Side-chain changes in an antibody Fv against a Kingella negevensis DUF4224 protein

A site built from helices and loops, with charged, polar and aromatic groups side by side, poses a problem of compensation: a binder must repay each polar group for the water it displaces. Such a site on the DUF4224 domain-containing protein of Kingella negevensis was the target for an antibody Fv. All structures and outcomes described here came from computation, and none was measured experimentally.

Target sequence: MQTDTFLNRAELHDLTGYKNPSKQREVLKQQGIPFYINARGYPIVCREQLISNKKQPAPKPPTWQPKIHA

Starting Fv: VH: EVQLVESGGGLVQPGGSLRLSCAASGFTFSSYDMSWVRQAPGKGLEWVSLIRDSGSITYYADSVKGRFTISRDNSKNTLYLQMNSLRAEDTAVYYCARATDDDFDDVLAVWGQGTLVTVSS VL: DIQMTQSPSSLSASVGDRVTITCQASQDIWDELNWYQQKPGKAPKLLIYDATTLQTGVPSRFSGSGSGTDFTFTISSLQPEDIATYYCQQDDSWPWTFGQGTKVEIK

Structure prediction before any mutation:
């Protein structure tokens, strides 16, 4: 069951190898992965684009969903 | 309260193996990334490994890659570090640490008190 | 790997003094820098994360600043309980790396 349309910060860190948004954007560009940019400069990546091999325009970003703490 | 308790340290010969455990309590273990950090006697901190909350993604320092394996059992609230092919330079206090798991931070906010591993002939 | 270089390696200061420790990263890490305090015989304690954000429960005399490659940790008025070794650490890139530490003593 997938509840999030966009990758969270840990997933972006795992995908790109960096937490620095400038480095994240550079990696995403090099790999041809479409992304939006939020107000702090962080890339917003659609989870469906990683599952699909088709290239599509990046969707509009939603608000990130916070993780639930114990 | 939130607690991390390491165990399994001891004296081991070079080339030997040892498994460390970290028992977690006071929080939802399966929601947090976990890490090992070590400190050789009289020396600074060295990050060793991290495992994501699901257990499927792991990272290692170059100095331990291929020799150490981090794992977790979310049903037992326990983090593990399997240490193989141990060397004298692996002698250290090994700390278990909980990473903050919100979308913004992978910081080591909660630490155990450590378990000593001594690798010596 | 990103190398983290702290200065100084040790310092001695009087109670009430302003103490400053610097940390330099070998690559741009934006603000992904954390500061830890470790007292003798104890586990490290997180004080500051993301270069400037104080962890809950940490006294306001501790602060951090900087971005990119150059970071500063400050104790505005040194207290006797602040005797410890302080470490910076980057969490931008794998592997995560610590500075070598700065030992702070009261003279």
């Amino acid at each position: 069951m997938q509840t999030d349309t966009f990758l969270n910060r840990a997933e972006l860190h795992d995908l790109t190898g960096y937490k620095n948004p400038s480095k994240q954007r550079e990696v995403l560009k090099q790999q041809g992965i479409p992304f939006y940019i939020n107000a702090r400069g962080y890339p917003i990546v659609c989870r469906e684009q990683l599952i699909s091999n088709k290239k599509q325009p990046a969707p509009k970003p939603p608000t990130w969903q916070p993780k639930i703490h114990a | 309260e939130v607690q991390l308790v390491e165990s399994g340290g001891g004296l081991v010969q070079p080339g030997g193996s040892l498994r460390l455990s970290c028992a977690a309590s006071g929080f939802t273990f399966s929601s947090y990334d976990m890490s090992w950090v070590r400190q050789a006697p009289g020396k600074g901190l060295e990050w060793v490994s991290l495992i994501r909350d699901s257990g499927s993604i792991t990272y290692y320092a170059d100095s331990v890659k291929g020799r150490f394996t981090i794992s977790r059992d979310n049903s037992k609230n326990t983090l593990y570090l399997q240490m193989n092919s141990l060397r004298a330079e692996d002698t250290a206090v090994y700390y278990c640490a909980r990473a903050t798991d919100d979308d913004f931070d992978d910081v080591l906010a909660v630490w155990g008190q450590g378990t000593l591993v001594t690798v010596s002939s | 790997d990103i190398q983290m270089t702290q200065s100084p390696s040790s310092l001695s200061a009087s109670v009430g003094d302003r103490v400053t420790i610097t940390c330099q990263a070998s690559q741009d890490i934006w603000d992904e820098l954390n500061w830890y305090q470790q007292k003798p015989g104890k586990a490290p304690k997180l004080l500051i994360y993301d270069a400037t954000t104080l962890q809950t429960g940490v006294p306001s005399r501790f602060s951090g600043s900087g971005s990119g490659t150059d970071f500063t940790f400050t104790i505005s008025s040194l207290q006797p309980e602040d005797i410890a070794t302080y470490y910076c650490q980057q969490d931008d890139s794998w592997p995560w790396t610590f500075g070598q530490g700065t030992k702070v003593e009261i003279k």

Numbering ran sequentially along each chain rather than following an antibody scheme. Each candidate was made from, and compared with, the working design, meaning the best one so far.

The first candidate changed light aspartate 28 and light aspartate 91 to glutamate. Neither aspartate had assignable contacts, since the starting Fv could not be placed reliably on the target. The pair was predicted to be damaging and was dropped. The candidate also lacked a dependable binding mode, so no contacts explained the cost of the longer acids.

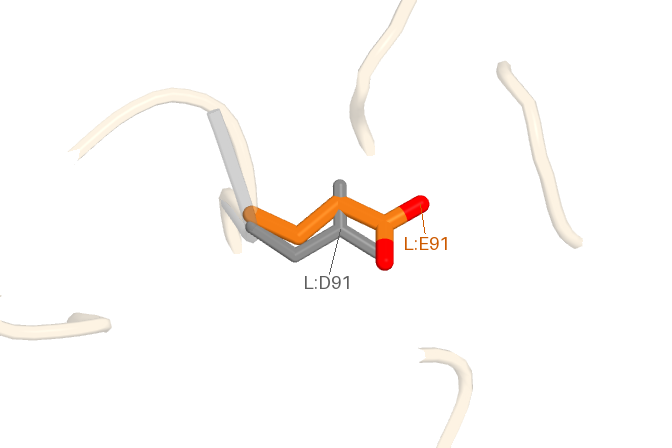
Light aspartate 91 to glutamate is shown with the old side chain gray and the new one orange; target residues, blue in the close-ups, were too distant to draw here. Only one of the repeated predictions is pictured each time, with dashes for its possible hydrogen bonds; the description keeps to bonds found in a majority of the models.

The second candidate changed light aspartate 31 to tyrosine and light serine 93 to alanine, again with no known prior contacts. This combination was predicted to be advantageous and became the working design. A defined complex emerged, in which light Ala93 rested against target Tyr18 while light Tyr31 made no consistent contact. A methyl group may have suited the aromatic ring better than a hydroxyl, but neither change was tested alone.

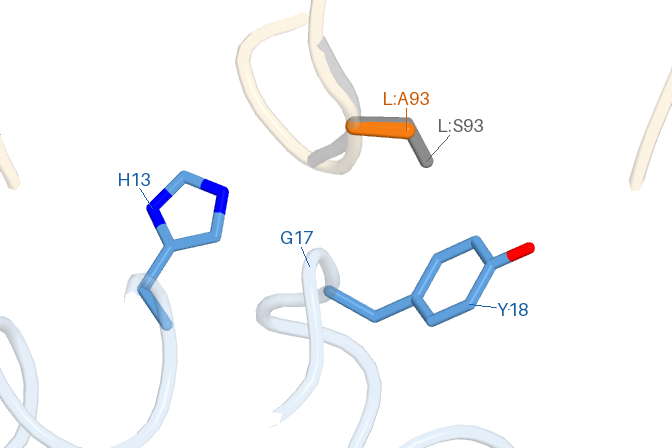
Light serine 93 to alanine is shown with target His13, Gly17 and Tyr18.

Next, light isoleucine 29 was changed to tyrosine and light alanine 93 to valine. The isoleucine had grazed target Asn20, and the alanine had lain against target Tyr18. The result was predicted to be severely damaging and was discarded. No reliable complex remained, possibly because one or both larger side chains crowded the interface.

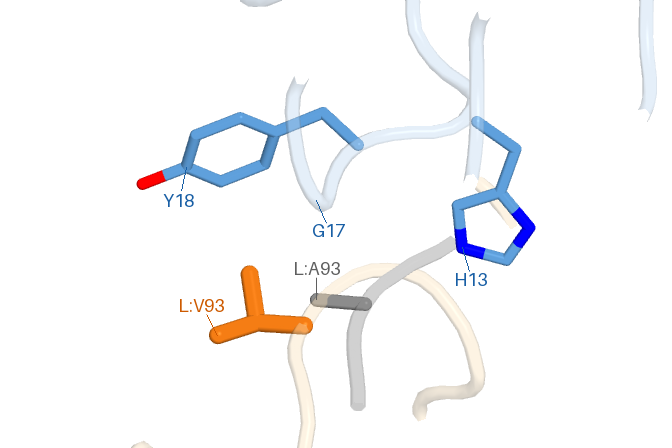
Light alanine 93 to valine appears beside target His13, Gly17 and Tyr18.

Light aspartate 28, whose backbone hydrogen-bonded to target Asn20 and Lys23, was then changed to proline. The prediction was strongly damaging, with no credible placement, and the aspartate stayed. Proline lacks an amide hydrogen and restricts backbone angles, either of which could have upset those bonds.

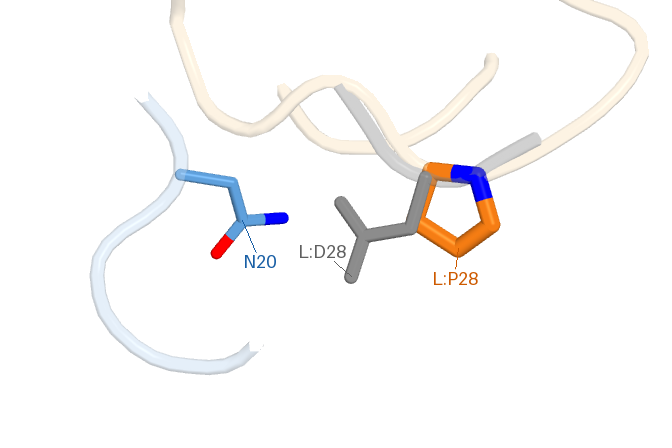
Light aspartate 28 to proline is shown with target Asn20.

The fifth candidate combined heavy phenylalanine 104 to tyrosine with light tryptophan 96 to tyrosine. The phenylalanine had no persistent target contact, and the tryptophan only brushed target His13. Predicted to be advantageous together, both changes were carried forward. Light Tyr96 settled against His13, heavy Tyr104 just reached target Arg9, and light Trp94 gained packing against target Gly17. The smaller ring at light position 96 may have let CDR-L3 sit closer, although the credit could not be divided.

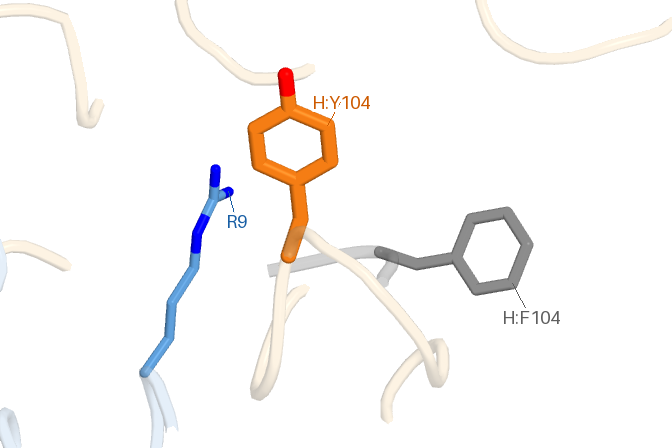
Heavy phenylalanine 104 to tyrosine is drawn with target Arg9.

Changing light aspartate 91 to histidine and light tyrosine 96 to leucine replaced, respectively, a salt-bridge partner of target Lys19 and the ring against target His13. This candidate was predicted to be highly damaging and was set aside. It had no dependable binding mode, which could have reflected loss of the charge, the aromatic packing or both.

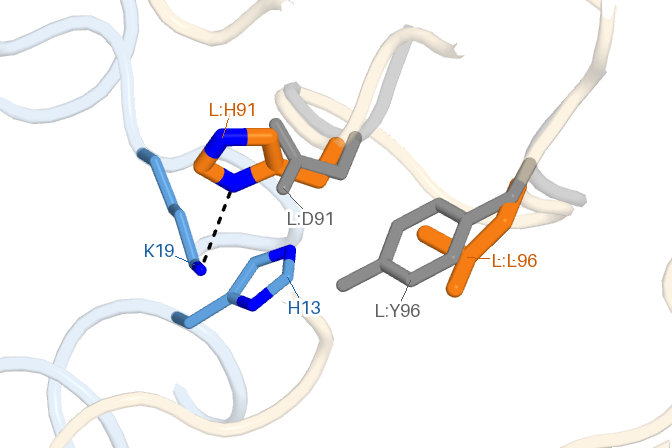
Light aspartate 91 to histidine and light tyrosine 96 to leucine are shown with target His13 and Lys19.

The seventh candidate changed light aspartate 92 to glutamine. The aspartate's backbone had hydrogen-bonded to target His13 and to the backbone of target Lys19. Its side chain had bonded to the target backbone at Lys19 and Asn20 and formed a salt bridge with target Lys23. Glutamine was predicted to be severely damaging and was rejected. The complex became uncertain, plausibly because a longer, neutral side chain could reproduce neither the geometry nor the charge pairing.

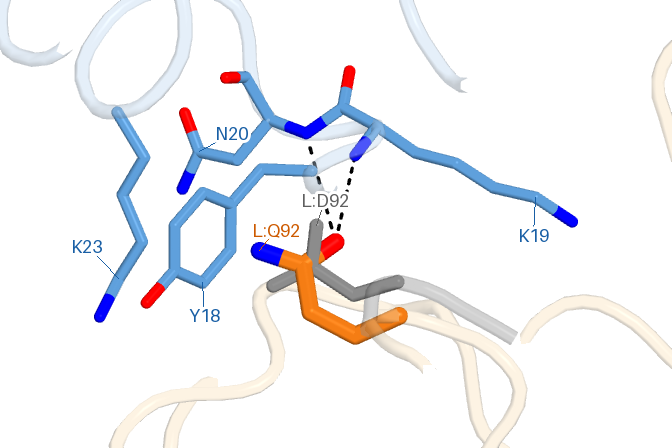
Light aspartate 92 to glutamine appears with target Tyr18, Lys19, Asn20 and Lys23.

Heavy aspartate 106 to lysine was then paired with light aspartate 92 to tyrosine. The former aspartate had lightly touched target His13 and Lys19, while the latter held the network just described. A strongly damaging effect was predicted, and neither change was kept. No reliable placement was found. A bulky ring in the polar network and a positive charge near Lys19 were both possible causes.

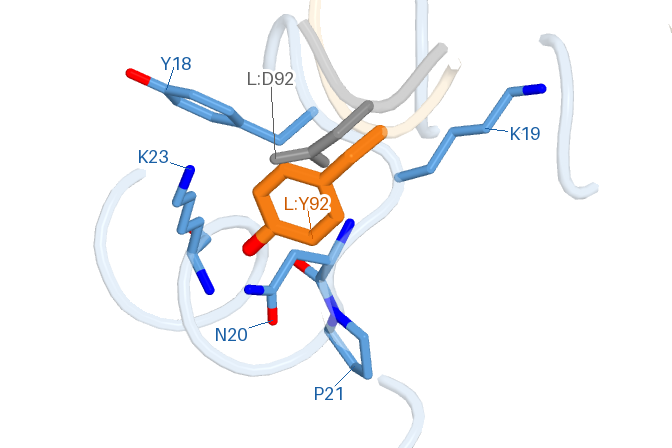
Light aspartate 92 to tyrosine is shown with target Tyr18, Lys19, Asn20, Pro21 and Lys23.

In the ninth candidate, light aspartate 91, salt-bridged to target Lys19, was changed to lysine. This was predicted to be highly damaging, so the working design stood. The Fv lost its defined position, probably because attraction to Lys19 had been removed and replaced with repulsion.

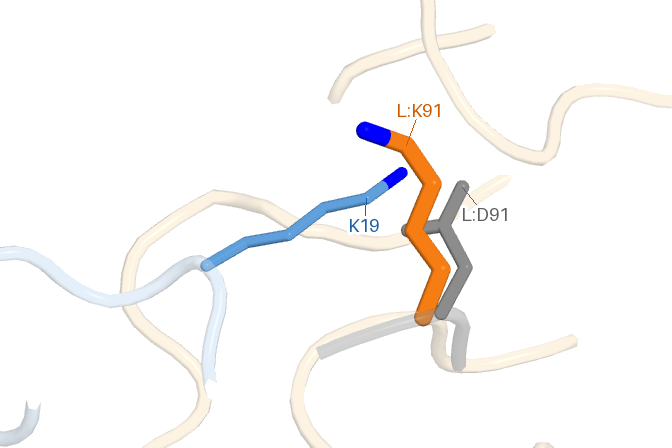
Light aspartate 91 to lysine is drawn with target Lys19.

Light aspartate 92 to asparagine put an amide of similar size in place of the acid that engaged target His13, Lys19, Asn20 and Lys23. It was predicted to be damaging and was not retained. The hydrogen bonds survived, but the Lys23 salt bridge did not. Elsewhere, heavy Tyr104 gained packing against target Arg9, and light Trp30 and Asp91 gained contacts with Lys19, whereas heavy Asp103 lost a hydrogen bond to Arg9 and heavy Asp105 lost interactions with target Ala10 and Lys19. Set beside the much larger loss with glutamine, this suggested that both length and charge mattered.

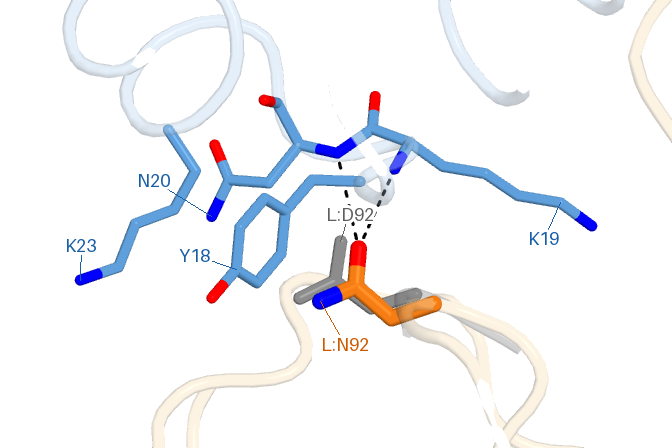
Light aspartate 92 to asparagine appears with target Tyr18, Lys19, Asn20 and Lys23.

The eleventh candidate changed light tryptophan 30 to serine, replacing a ring that lay against target Asn20, Pro21 and Tyr42. Serine was predicted to be advantageous and entered the working design. It kept only the Asn20 contact, while light Asp92 gained packing against that same residue. The indole, despite its wider contact, may have hindered a close fit around Asn20.

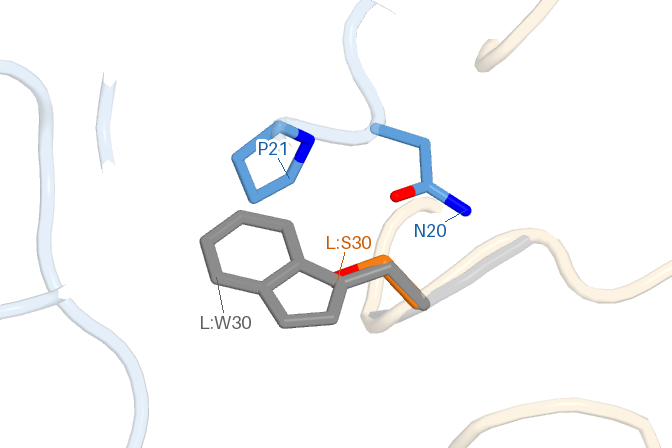
Light tryptophan 30 to serine is shown with target Asn20 and Pro21.

Light aspartate 91, still paired with target Lys19, was next changed to serine. The change was predicted to be severely damaging and was dropped. No trustworthy complex remained. Because even a small, neutral residue fared badly, loss of the salt bridge seemed sufficient to explain the result without crowding or repulsion.

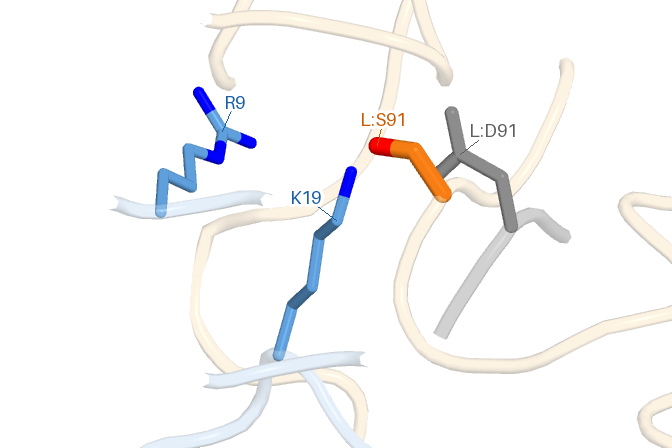
Light aspartate 91 to serine is drawn with target Arg9 and Lys19.

In CDR-H2, heavy arginine 52 was changed to serine. The arginine had rested on target Ala10 and formed a salt bridge with target Asp14. Its replacement was predicted to be strongly damaging, and arginine was retained. The binding mode became unresolved, presumably because serine had neither the reach nor the charge to hold this helix.

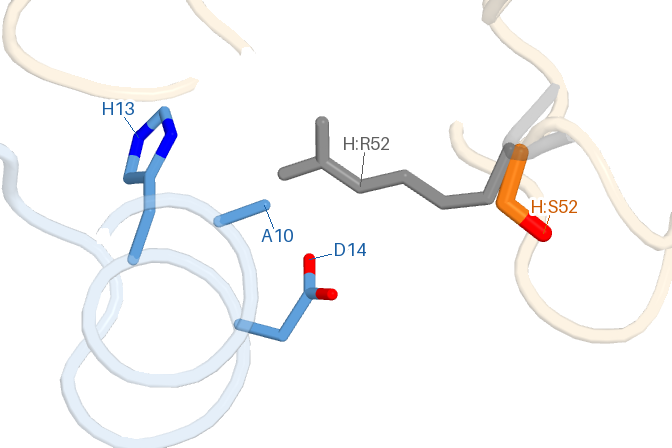
Heavy arginine 52 to serine appears with target Ala10, His13 and Asp14.

Heavy aspartate 103 to proline altered a CDR-H3 residue with only glancing contacts to target Arg9 and Lys67. This candidate, predicted to be advantageous, became the working design. The proline had no lasting target contact, but salt bridges appeared from heavy Asp102 to Arg9 and from heavy Asp106 to target Lys19. Heavy Tyr104 also packed against target Asn8, while heavy Asp105 lost a backbone hydrogen bond to Lys19. Proline may have favored a loop shape that presented its neighbors better.

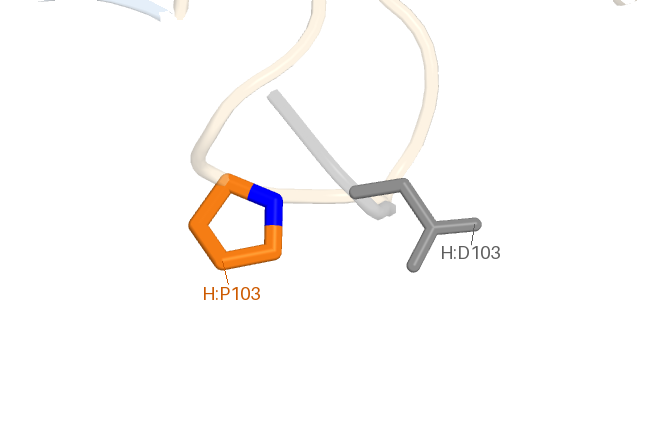
Heavy aspartate 103 to proline is shown, with no target residue near enough to be drawn.

Another candidate changed heavy tyrosine 59 to tryptophan and light serine 30 to phenylalanine. The tyrosine had hydrogen-bonded to target Asp14, and the serine had sat against target Asn20. Together the changes were predicted to be highly damaging, and both were rejected. The Fv could no longer be placed reliably. Loss of the tyrosine hydroxyl or renewed bulk near Asn20 might have contributed, although earlier complexes had accommodated tryptophan at light position 30.

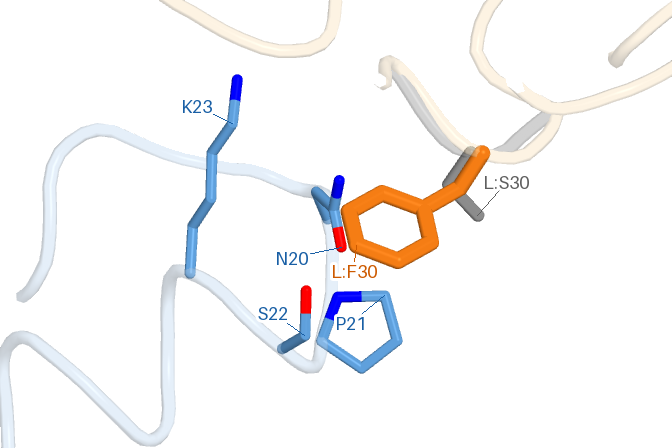
Light serine 30 to phenylalanine is drawn with target Asn20, Pro21, Ser22 and Lys23.

The best design overall was the fourteenth candidate, which differed from the start by heavy Pro103 and Tyr104 and light Ser30, Tyr31, Ala93 and Tyr96. It was predicted to be far better than the starting Fv, and its interface was modelled with confidence.

Final Fv: VH: EVQLVESGGGLVQPGGSLRLSCAASGFTFSSYDMSWVRQAPGKGLEWVSLIRDSGSITYYADSVKGRFTISRDNSKNTLYLQMNSLRAEDTAVYYCARATDDPYDDVLAVWGQGTLVTVSS VL: DIQMTQSPSSLSASVGDRVTITCQASQDISYELNWYQQKPGKAPKLLIYDATTLQTGVPSRFSGSGSGTDFTFTISSLQPEDIATYYCQQDDAWPYTFGQGTKVEIK

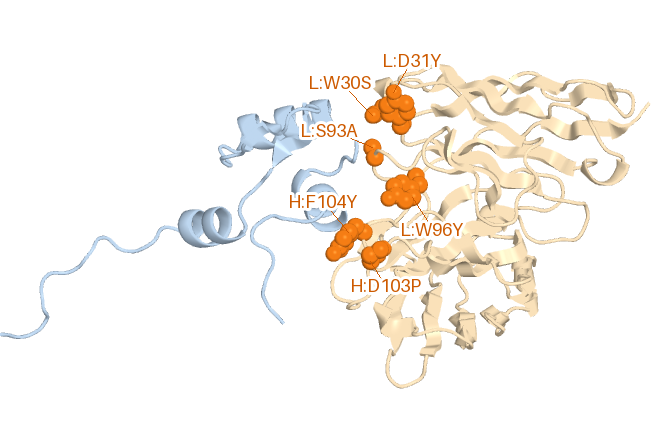
The whole final complex is shown with the target pale blue, the binder pale orange and the side chains that differ from the start as orange spheres.

The predictions favored short acids facing the target's lysines: light Asp91, joined by heavy Asp105 and Asp106, at Lys19, and light Asp92 at Lys23 and the nearby loop backbone. Heavy Asp102 paired with target Arg9, while target Asp14 was best served by a long cation, heavy Arg52, supported by a hydrogen bond from heavy Tyr59 and packing from heavy Ile57. Around these charges, the preferred design had small residues at light positions 30 and 93, against target Asn20 and Tyr18, and aromatic rings at light positions 94 and 96, against target His13, and at heavy position 104, against target Asn8 and Arg9. Proline suited heavy position 103 but not light position 28, whose backbone bonded to the target. The predictions argued against removing the charge of light Asp91, light Asp92 or heavy Arg52 and, less certainly because those changes came in pairs, against lengthening light Asp28 and Asp91 or adding bulk beside target Tyr18 and Asn20.